# Shaping a minibinder against a DUF503 protein

The target is a DUF503 domain-containing protein from Chloroflexota, and the sequence used may be one domain of it. Its binding site spans several strands and their neighboring loops.

Target sequence: MIVSVCKLFLILPSRSLKDKRRIVRSLTEKAASRFRISVSEVDSNDVPAAAVIGMSSVSSESRHANSIIDRAIEFIQAERPDIEMMDVERETLTGF

Starting design, a helical minibinder of 63 residues: QSEEERERRERRIRKFMERMQKVIQKLLKKLKKVTSPEDRRKLIRRLKKAYKVATRVLEALEQ

Here is the predicted structure of the unmutated complex.
Amino acid sequence: MIVSVCKLFLILPSRSLKDKRRIVRSLTEKAASRFRISVSEVDSNDVPAAAVIGMSSVSSESRHANSIIDRAIEFIQAERPDIEMMDVERETLTGF
Amino acid sequence: QSEEERERRERRIRKFMERMQKVIQKLLKKLKKVTSPEDRRKLIRRLKKAYKVATRVLEALEQ
Repeated sequence: MIVSVCKLFLILPSRSLKDKRRIVRSLTEKAASRFRISVSEVDSNDVPAAAVIGMSSVSSESRHANSIIDRAIEFIQAERPDIEMMDVERETLTGF
Repeated sequence: QSEEERERRERRIRKFMERMQKVIQKLLKKLKKVTSPEDRRKLIRRLKKAYKVATRVLEALEQ
């Protein structure tokens, strides 16, 4: 069993926590639905201008698991070009 | 007023700033190695954004 994981450090155009939560919820729900993966805000923040999004994909093959995460990242960038993706941390977990 | 809420907020802002500092260092390292004018322009734009946002977040601590 292979698990591909990432954390995205996003800078958002939101001015309030309410605006941030609306943007983050929309992105996470769309990405999870489109790719059938786990997507959630992680590292809880009280900063309106930023979010950390965690994503994970499970597969029997590393190529497939990583490809799904690659496509999800591209989807987020295309869906919200007004968001800056400042950093991407990736890991492929094997041996399960 | 909750002292716990203020401490949690300050802790989260500190973690944000630490994460941003790591990102800035990564960008500076990439800037030293970049050869494409297009990629150089992208790196500089991202650095400018990082500093602007970091300043804005620090200003929020004054409130």

The target's strands present nonpolar F9, I11, A50, V52 and M86 beside acidic E84, D87 and E89. Its loops contribute R15, D82 and the stretch from D43 to A49.

All structures and outcomes here are computed rather than measured. Each round mutates the best design so far and is judged against it.

## Round 1: F16L and Y51K

In the binder, F16 on helix 1 rests against target F9 and A50, while Y51 on helix 2 has no lasting target contact. What happens when they become leucine and lysine?

The pair is predicted to stabilize the complex and is carried forward. L16 keeps both partners and adds target N45 and V47, while K51 stays off the interface. Leucine may fit better beside the loop, but neither mutation is tested alone.

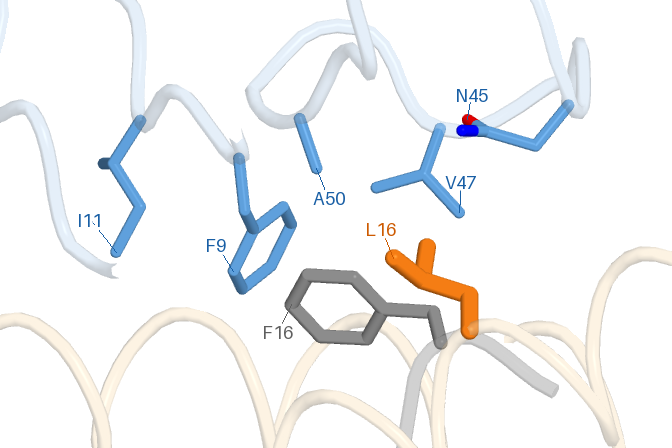
F16L beside target F9, I11, N45, V47 and A50, with the old side chain gray, the new one orange and target residues blue. Here and below, any dashes link polar atoms that lie close in one sampled model; the text counts only contacts that most of the models share.

## Round 2: A50M

Binder A50, on helix 2, only grazes target I11 and M86. How does a longer methionine fare?

The predicted effect is negative, so alanine stays. M50 meets target M86, but the binder shifts and its L16 loses target F9 and N45. The extra bulk may be hard to accommodate here.

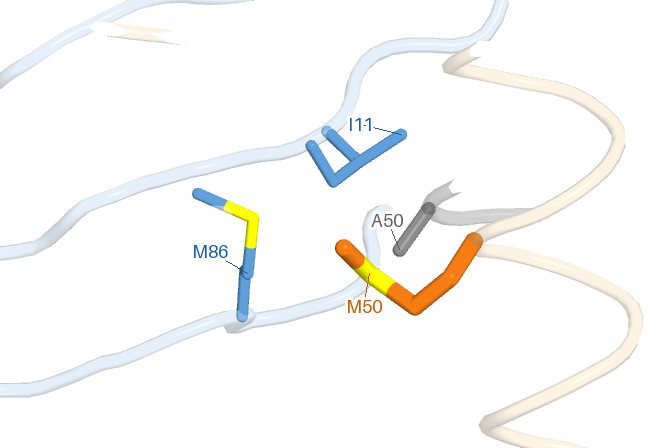
A50M beside target I11 and M86.

## Round 3: V53L

Binder V53, on helix 2, touches target I11 and A49. What does the larger leucine do?

It brings a predicted gain and is kept. L53 retains those contacts and reaches target F9 and A50, plausibly covering more nonpolar surface in this binding arrangement.

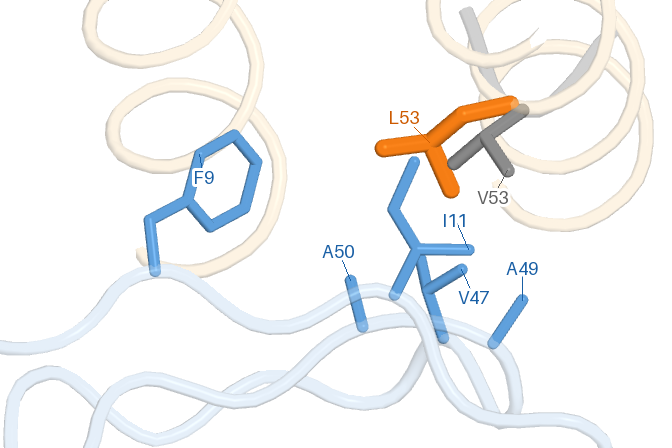
V53L beside target F9, I11, V47, A49 and A50.

## Round 4: K30R

Binder K30, on helix 1, makes no sustained contact with the target. Does exchanging it for another positive residue matter?

The mutation is computed to be favorable and joins the best design so far. R30 has no steady partner either, so the contacts do not explain the result.

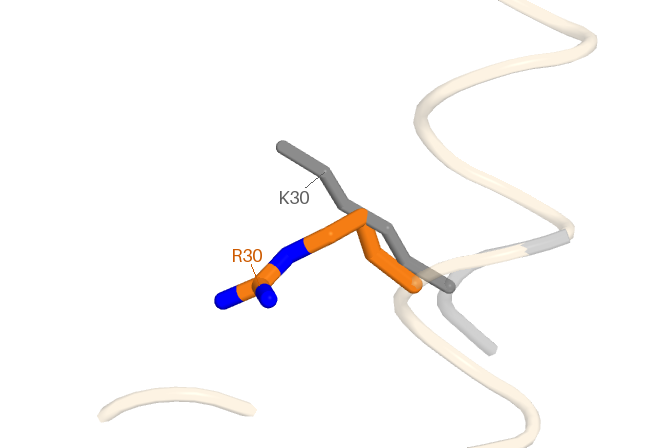
K30R, with no target residue near enough to be drawn.

## Round 5: K15T, R45K and L53F

Binder K15 on helix 1 and R45 on helix 2 form salt bridges with target D43 and E84, respectively. Binder L53 lies against target F9, I11, A49 and A50. What follows from changing all three?

The result is a large predicted loss, and the set is dropped. The variant cannot be placed reliably on the target. Threonine's lack of charge, lysine's shorter reach or phenylalanine's bulk could each contribute.

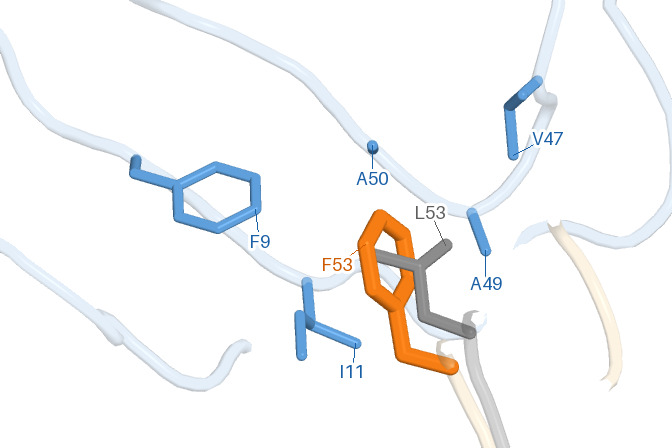
L53F beside target F9, I11, V47, A49 and A50.

## Round 6: R46N

Binder R46, on helix 2, forms a salt bridge with target E84, touches target M86 and hydrogen-bonds to the backbone of target M85. How does asparagine compare?

It is predicted to bind far worse, so arginine remains. N46 keeps only target M86, and binder R45 also loses its bridge to target E84. A short, neutral side chain probably cannot hold this acidic edge.

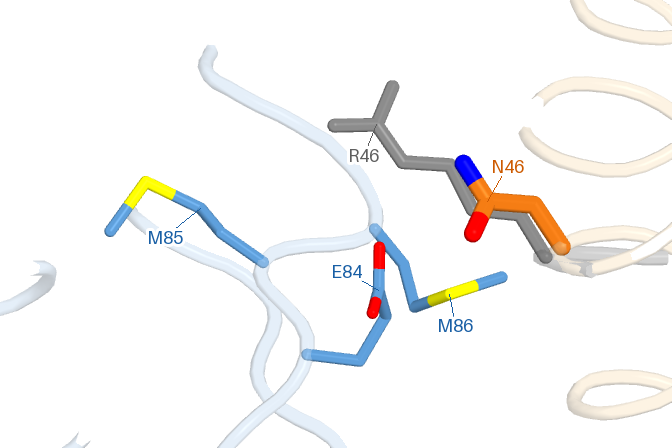
R46N beside target E84, M85 and M86.

## Round 7: R19L, L53A and R56W

Binder R19, on helix 1, touches target F9 and V52 and bridges to target D43 and E89, but lies near the target's positive K7. On helix 2, binder L53 covers the patch around target I11, while binder R56 touches target A49 near the target's positive R15. What happens with leucine, alanine and tryptophan in their places?

The combination is predicted to bind better, and all three are carried forward. The binder shifts, setting L19 against target F9, M86 and D87, A53 against target I11, and W56 against target R15, P48 and A49. Relief of charge repulsion and new packing may outweigh the lost salt bridges, though this round cannot divide the credit.

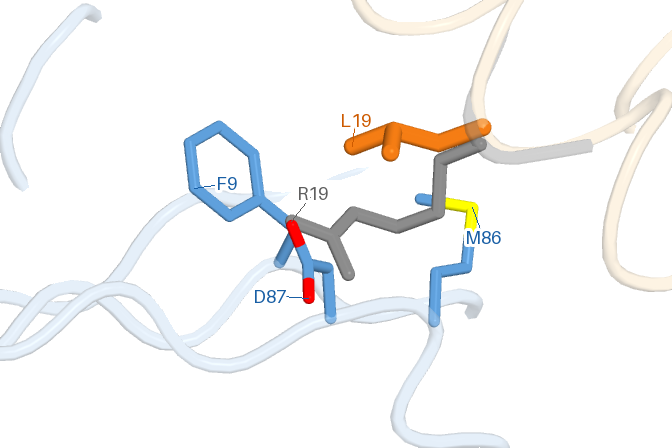
R19L beside target F9, M86 and D87, with the old binder laid onto the new pose.

## Round 8: R46T

In the new arrangement, binder R46 still pairs with target E84. What is the effect of threonine here?

It is computed to be strongly unfavorable and is discarded. No dependable binding position emerges, plausibly because threonine has neither the charge nor the length to replace the salt bridge.

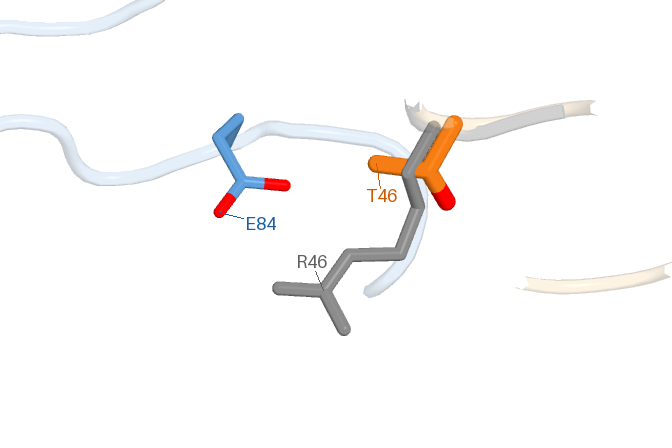
R46T near target E84, with the variant laid onto the earlier design's pose.

## Round 9: R46M

Methionine is long and flexible but uncharged. How does it fare in place of binder R46, the partner of target E84?

It is predicted to destabilize the complex greatly, and arginine stays. M46 lies against target E84 and M86, but the salt bridge is gone and the binder moves. Taken with asparagine and threonine, this suggests that the positive charge matters.

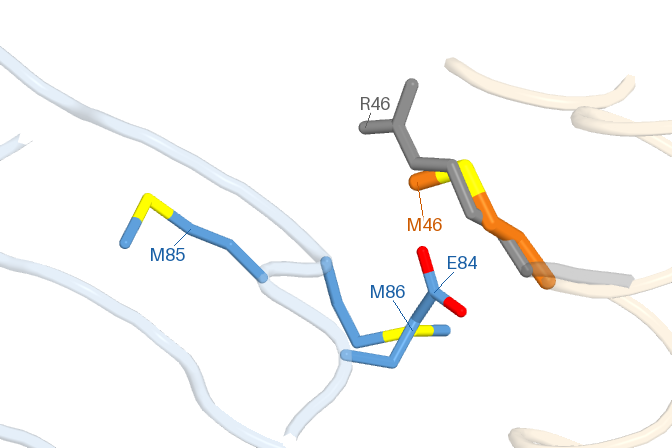
R46M beside target E84, M85 and M86, with the old binder laid onto the new pose.

## Round 10: L27N, D39E and A60M

Binder L27 on helix 1 and D39 on helix 2 have no regular target partners, while binder A60, late in helix 2, brushes target D46 and V47. What do these mutations do together?

Their predicted effect is strongly negative, and none is kept. The bound arrangement is uncertain. Methionine might crowd the target loop, or asparagine might weaken the binder's helix.

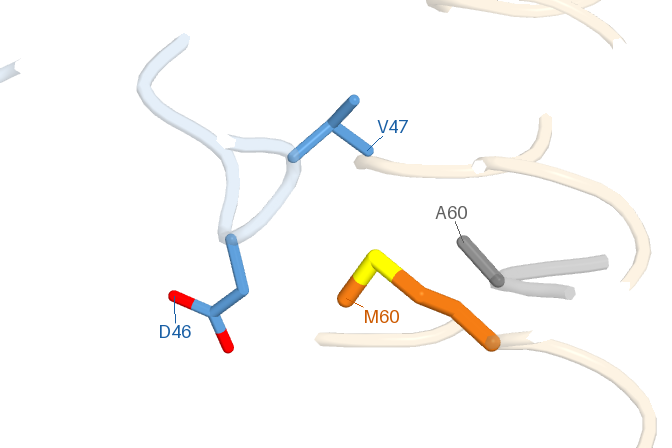
A60M beside target D46 and V47.

## Round 11: K22R and A60M

Binder K22, on helix 1, has no persistent target contact. What if it becomes arginine while binder A60, at the fringe of target D46 and V47, becomes methionine?

The pair gives a large predicted loss, with no reliable placement, and is dropped. Sharing A60M with the previous round makes crowding at the loop a reasonable suspicion, but that mutation is never isolated.

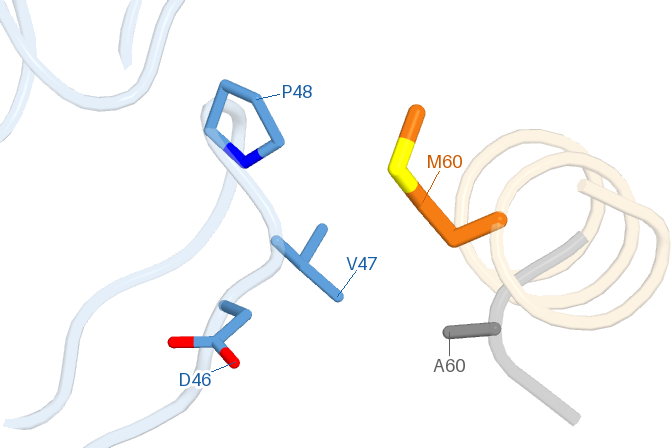
A60M beside target D46, V47 and P48.

## Round 12: R9N, K52Q and A53Y

Binder R9, on helix 1, forms a salt bridge with target D46. On helix 2, binder K52 has no steady partner and binder A53 touches target I11. How do two neutral amides and a tyrosine fare?

The variant is predicted to bind far worse and is set aside. Its contacts cannot be assigned with confidence. Losing the bridge and forcing a ring into alanine's space are both possible causes.

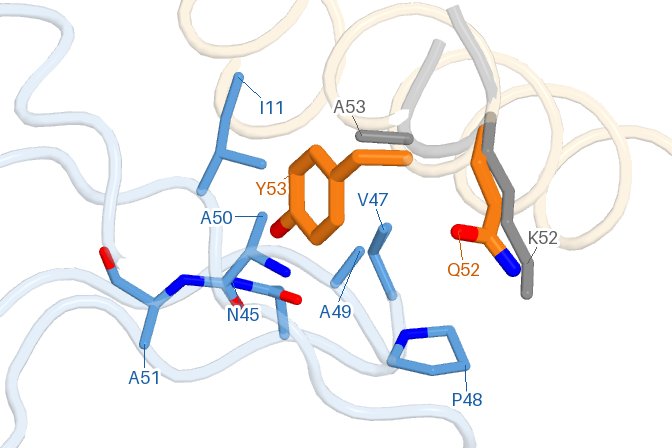
A53Y and K52Q near target I11, N45, V47, P48, A49, A50 and A51, with the variant laid onto the earlier design's pose.

## Round 13: A53L and L58I

Binder A53 touches target I11, while L58 on the same helix has no lasting target contact. What happens when leucine returns to 53 and isoleucine takes 58?

The pair is computed to be highly unfavorable and is not kept. L53 regains target F9, A49 and A50, and I58 stays off the interface. The binder shifts, however, and its R12 loses a hydrogen bond to the backbone of target S44, so the local packing may come at a cost elsewhere.

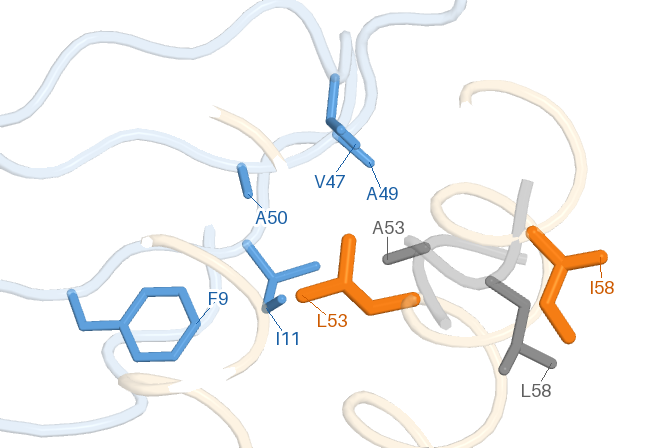
A53L and L58I with target F9, I11, V47, A49 and A50.

## Round 14: A53L

What if the only mutation is leucine for binder A53, next to target I11?

The predicted loss is again large, and alanine stays. L53 makes the same contacts, the binder shifts, and its R12 again loses target S44. Leucine is favored over valine in round 3, so the preferred size seems to depend on context: with binder L19 and W56 present, a small residue apparently lets the helices seat better.

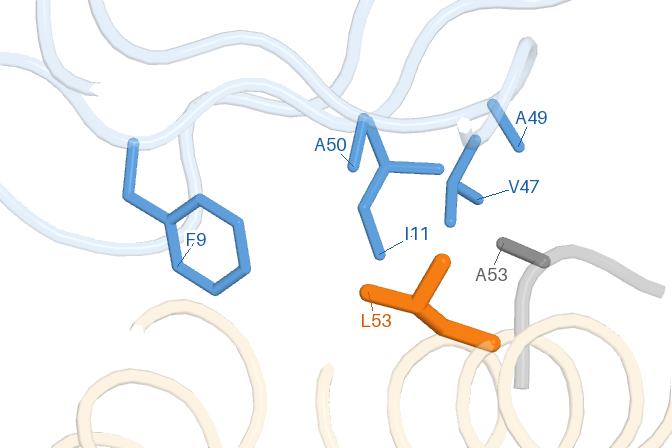
A53L beside target F9, I11, V47, A49 and A50.

## Round 15: L16I, K52R and A60S

Binder L16 rests on target N45 and A50, binder K52 has no regular partner, and binder A60 skims target D46 and V47. What comes of three chemically modest swaps?

They are predicted to destabilize the complex greatly and are dropped. I16 and S60 keep the same neighbors, while R52 comes near target R15. Repulsion there may contribute, as may the lower helix preference of isoleucine and serine.

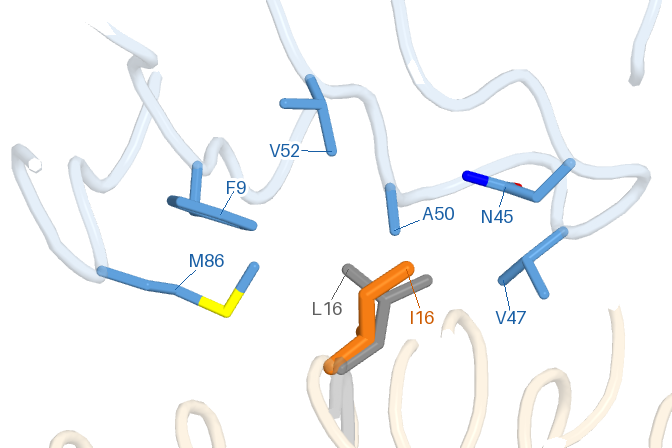
L16I beside target F9, N45, V47, A50, V52 and M86.

## Round 16: I13Y and M20L

On helix 1, binder I13 lightly contacts target D46 and V47, and binder M20 sits against target I11 and M86. How do tyrosine and leucine compare?

The predicted effect is strongly negative, leaving the best design so far unchanged. No trustworthy bound structure results. Tyrosine could crowd the loop, or leucine could lack methionine's reach.

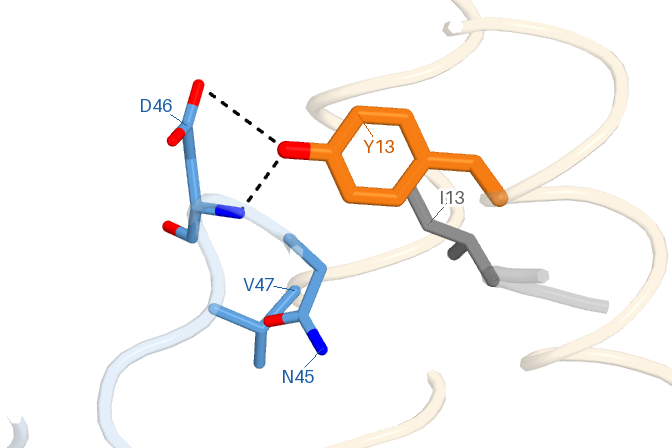
I13Y beside target N45, D46 and V47.

## Round 17: L19V

Binder L19 lies across target F9, M86 and D87. What does the smaller valine do?

It is predicted to bind far worse, so leucine remains. V19 keeps target F9 and M86 but loses D87. Binder M20 also loses target I11, and binder K49 loses its hydrogen bond to the backbone of target D82. The shorter branch seems to disturb packing beyond its own position.

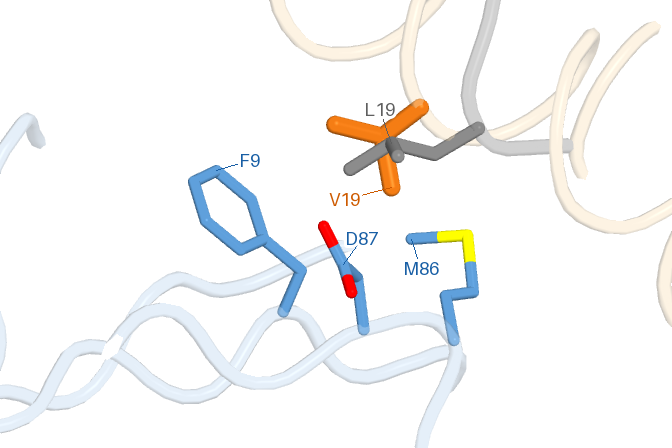
L19V beside target F9, M86 and D87.

## Round 18: R9K

Binder R9 pairs with target D46. What happens with lysine, which carries the same charge?

The mutation brings a large predicted loss and is discarded. The binder has no well-defined placement. Charge alone seems insufficient, perhaps because arginine reaches farther and can form paired hydrogen bonds with a carboxylate.

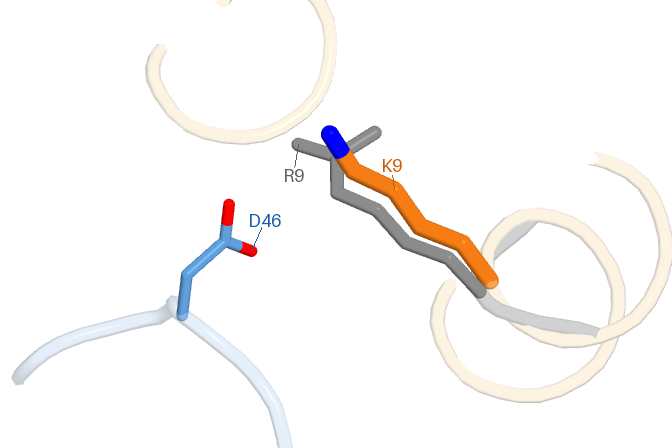
R9K near target D46, with the variant laid onto the earlier design's pose.

## The resulting design

The overall best comes from round 7 and differs from the start by F16L, R19L, K30R, Y51K, V53A and R56W. It is predicted to bind far better than the starting design, and its interface is modelled with confidence.

Final sequence: QSEEERERRERRIRKLMELMQKVIQKLLKRLKKVTSPEDRRKLIRRLKKAKKAATWVLEALEQ

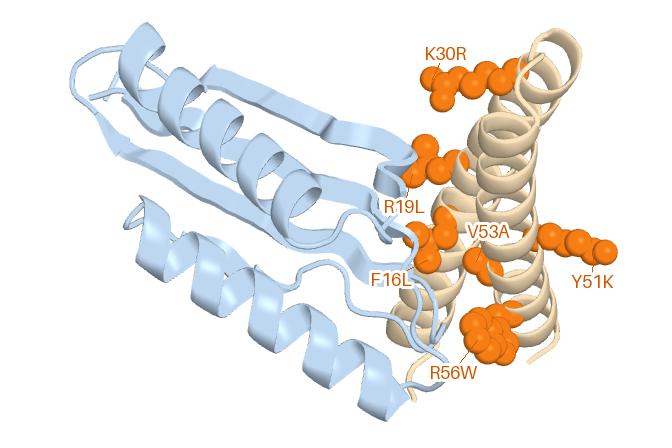
The whole final complex, with the target pale blue, the binder pale orange and side chains that differ from the start as orange spheres.

## What this target wants from a binder

The predictions favor a nonpolar center, with binder L19, M20 and V23 covering the target strands around F9, I11 and M86, and binder L16 against target N45 and A50. On helix 2, they favor a small A53 in combination with L19 and an aromatic W56, which rests on target R15, P48 and A49 while binder V57 meets target V47.

Around that center, they favor arginine at binder positions 9 and 46, paired with target D46 and E84. In the model, binder K15 adds a bridge to target E89, and binder R12 and K49 hold the target backbone at S44 and D82.

The predictions argue against neutral residues at binder position 46, lysine at 9, valine at 19, methionine at 50, and leucine at 53 once L19 and W56 are present. More tentatively, since the evidence comes from combined mutations, they disfavor bulk at binder position 60 and positive charges near target K7 and R15.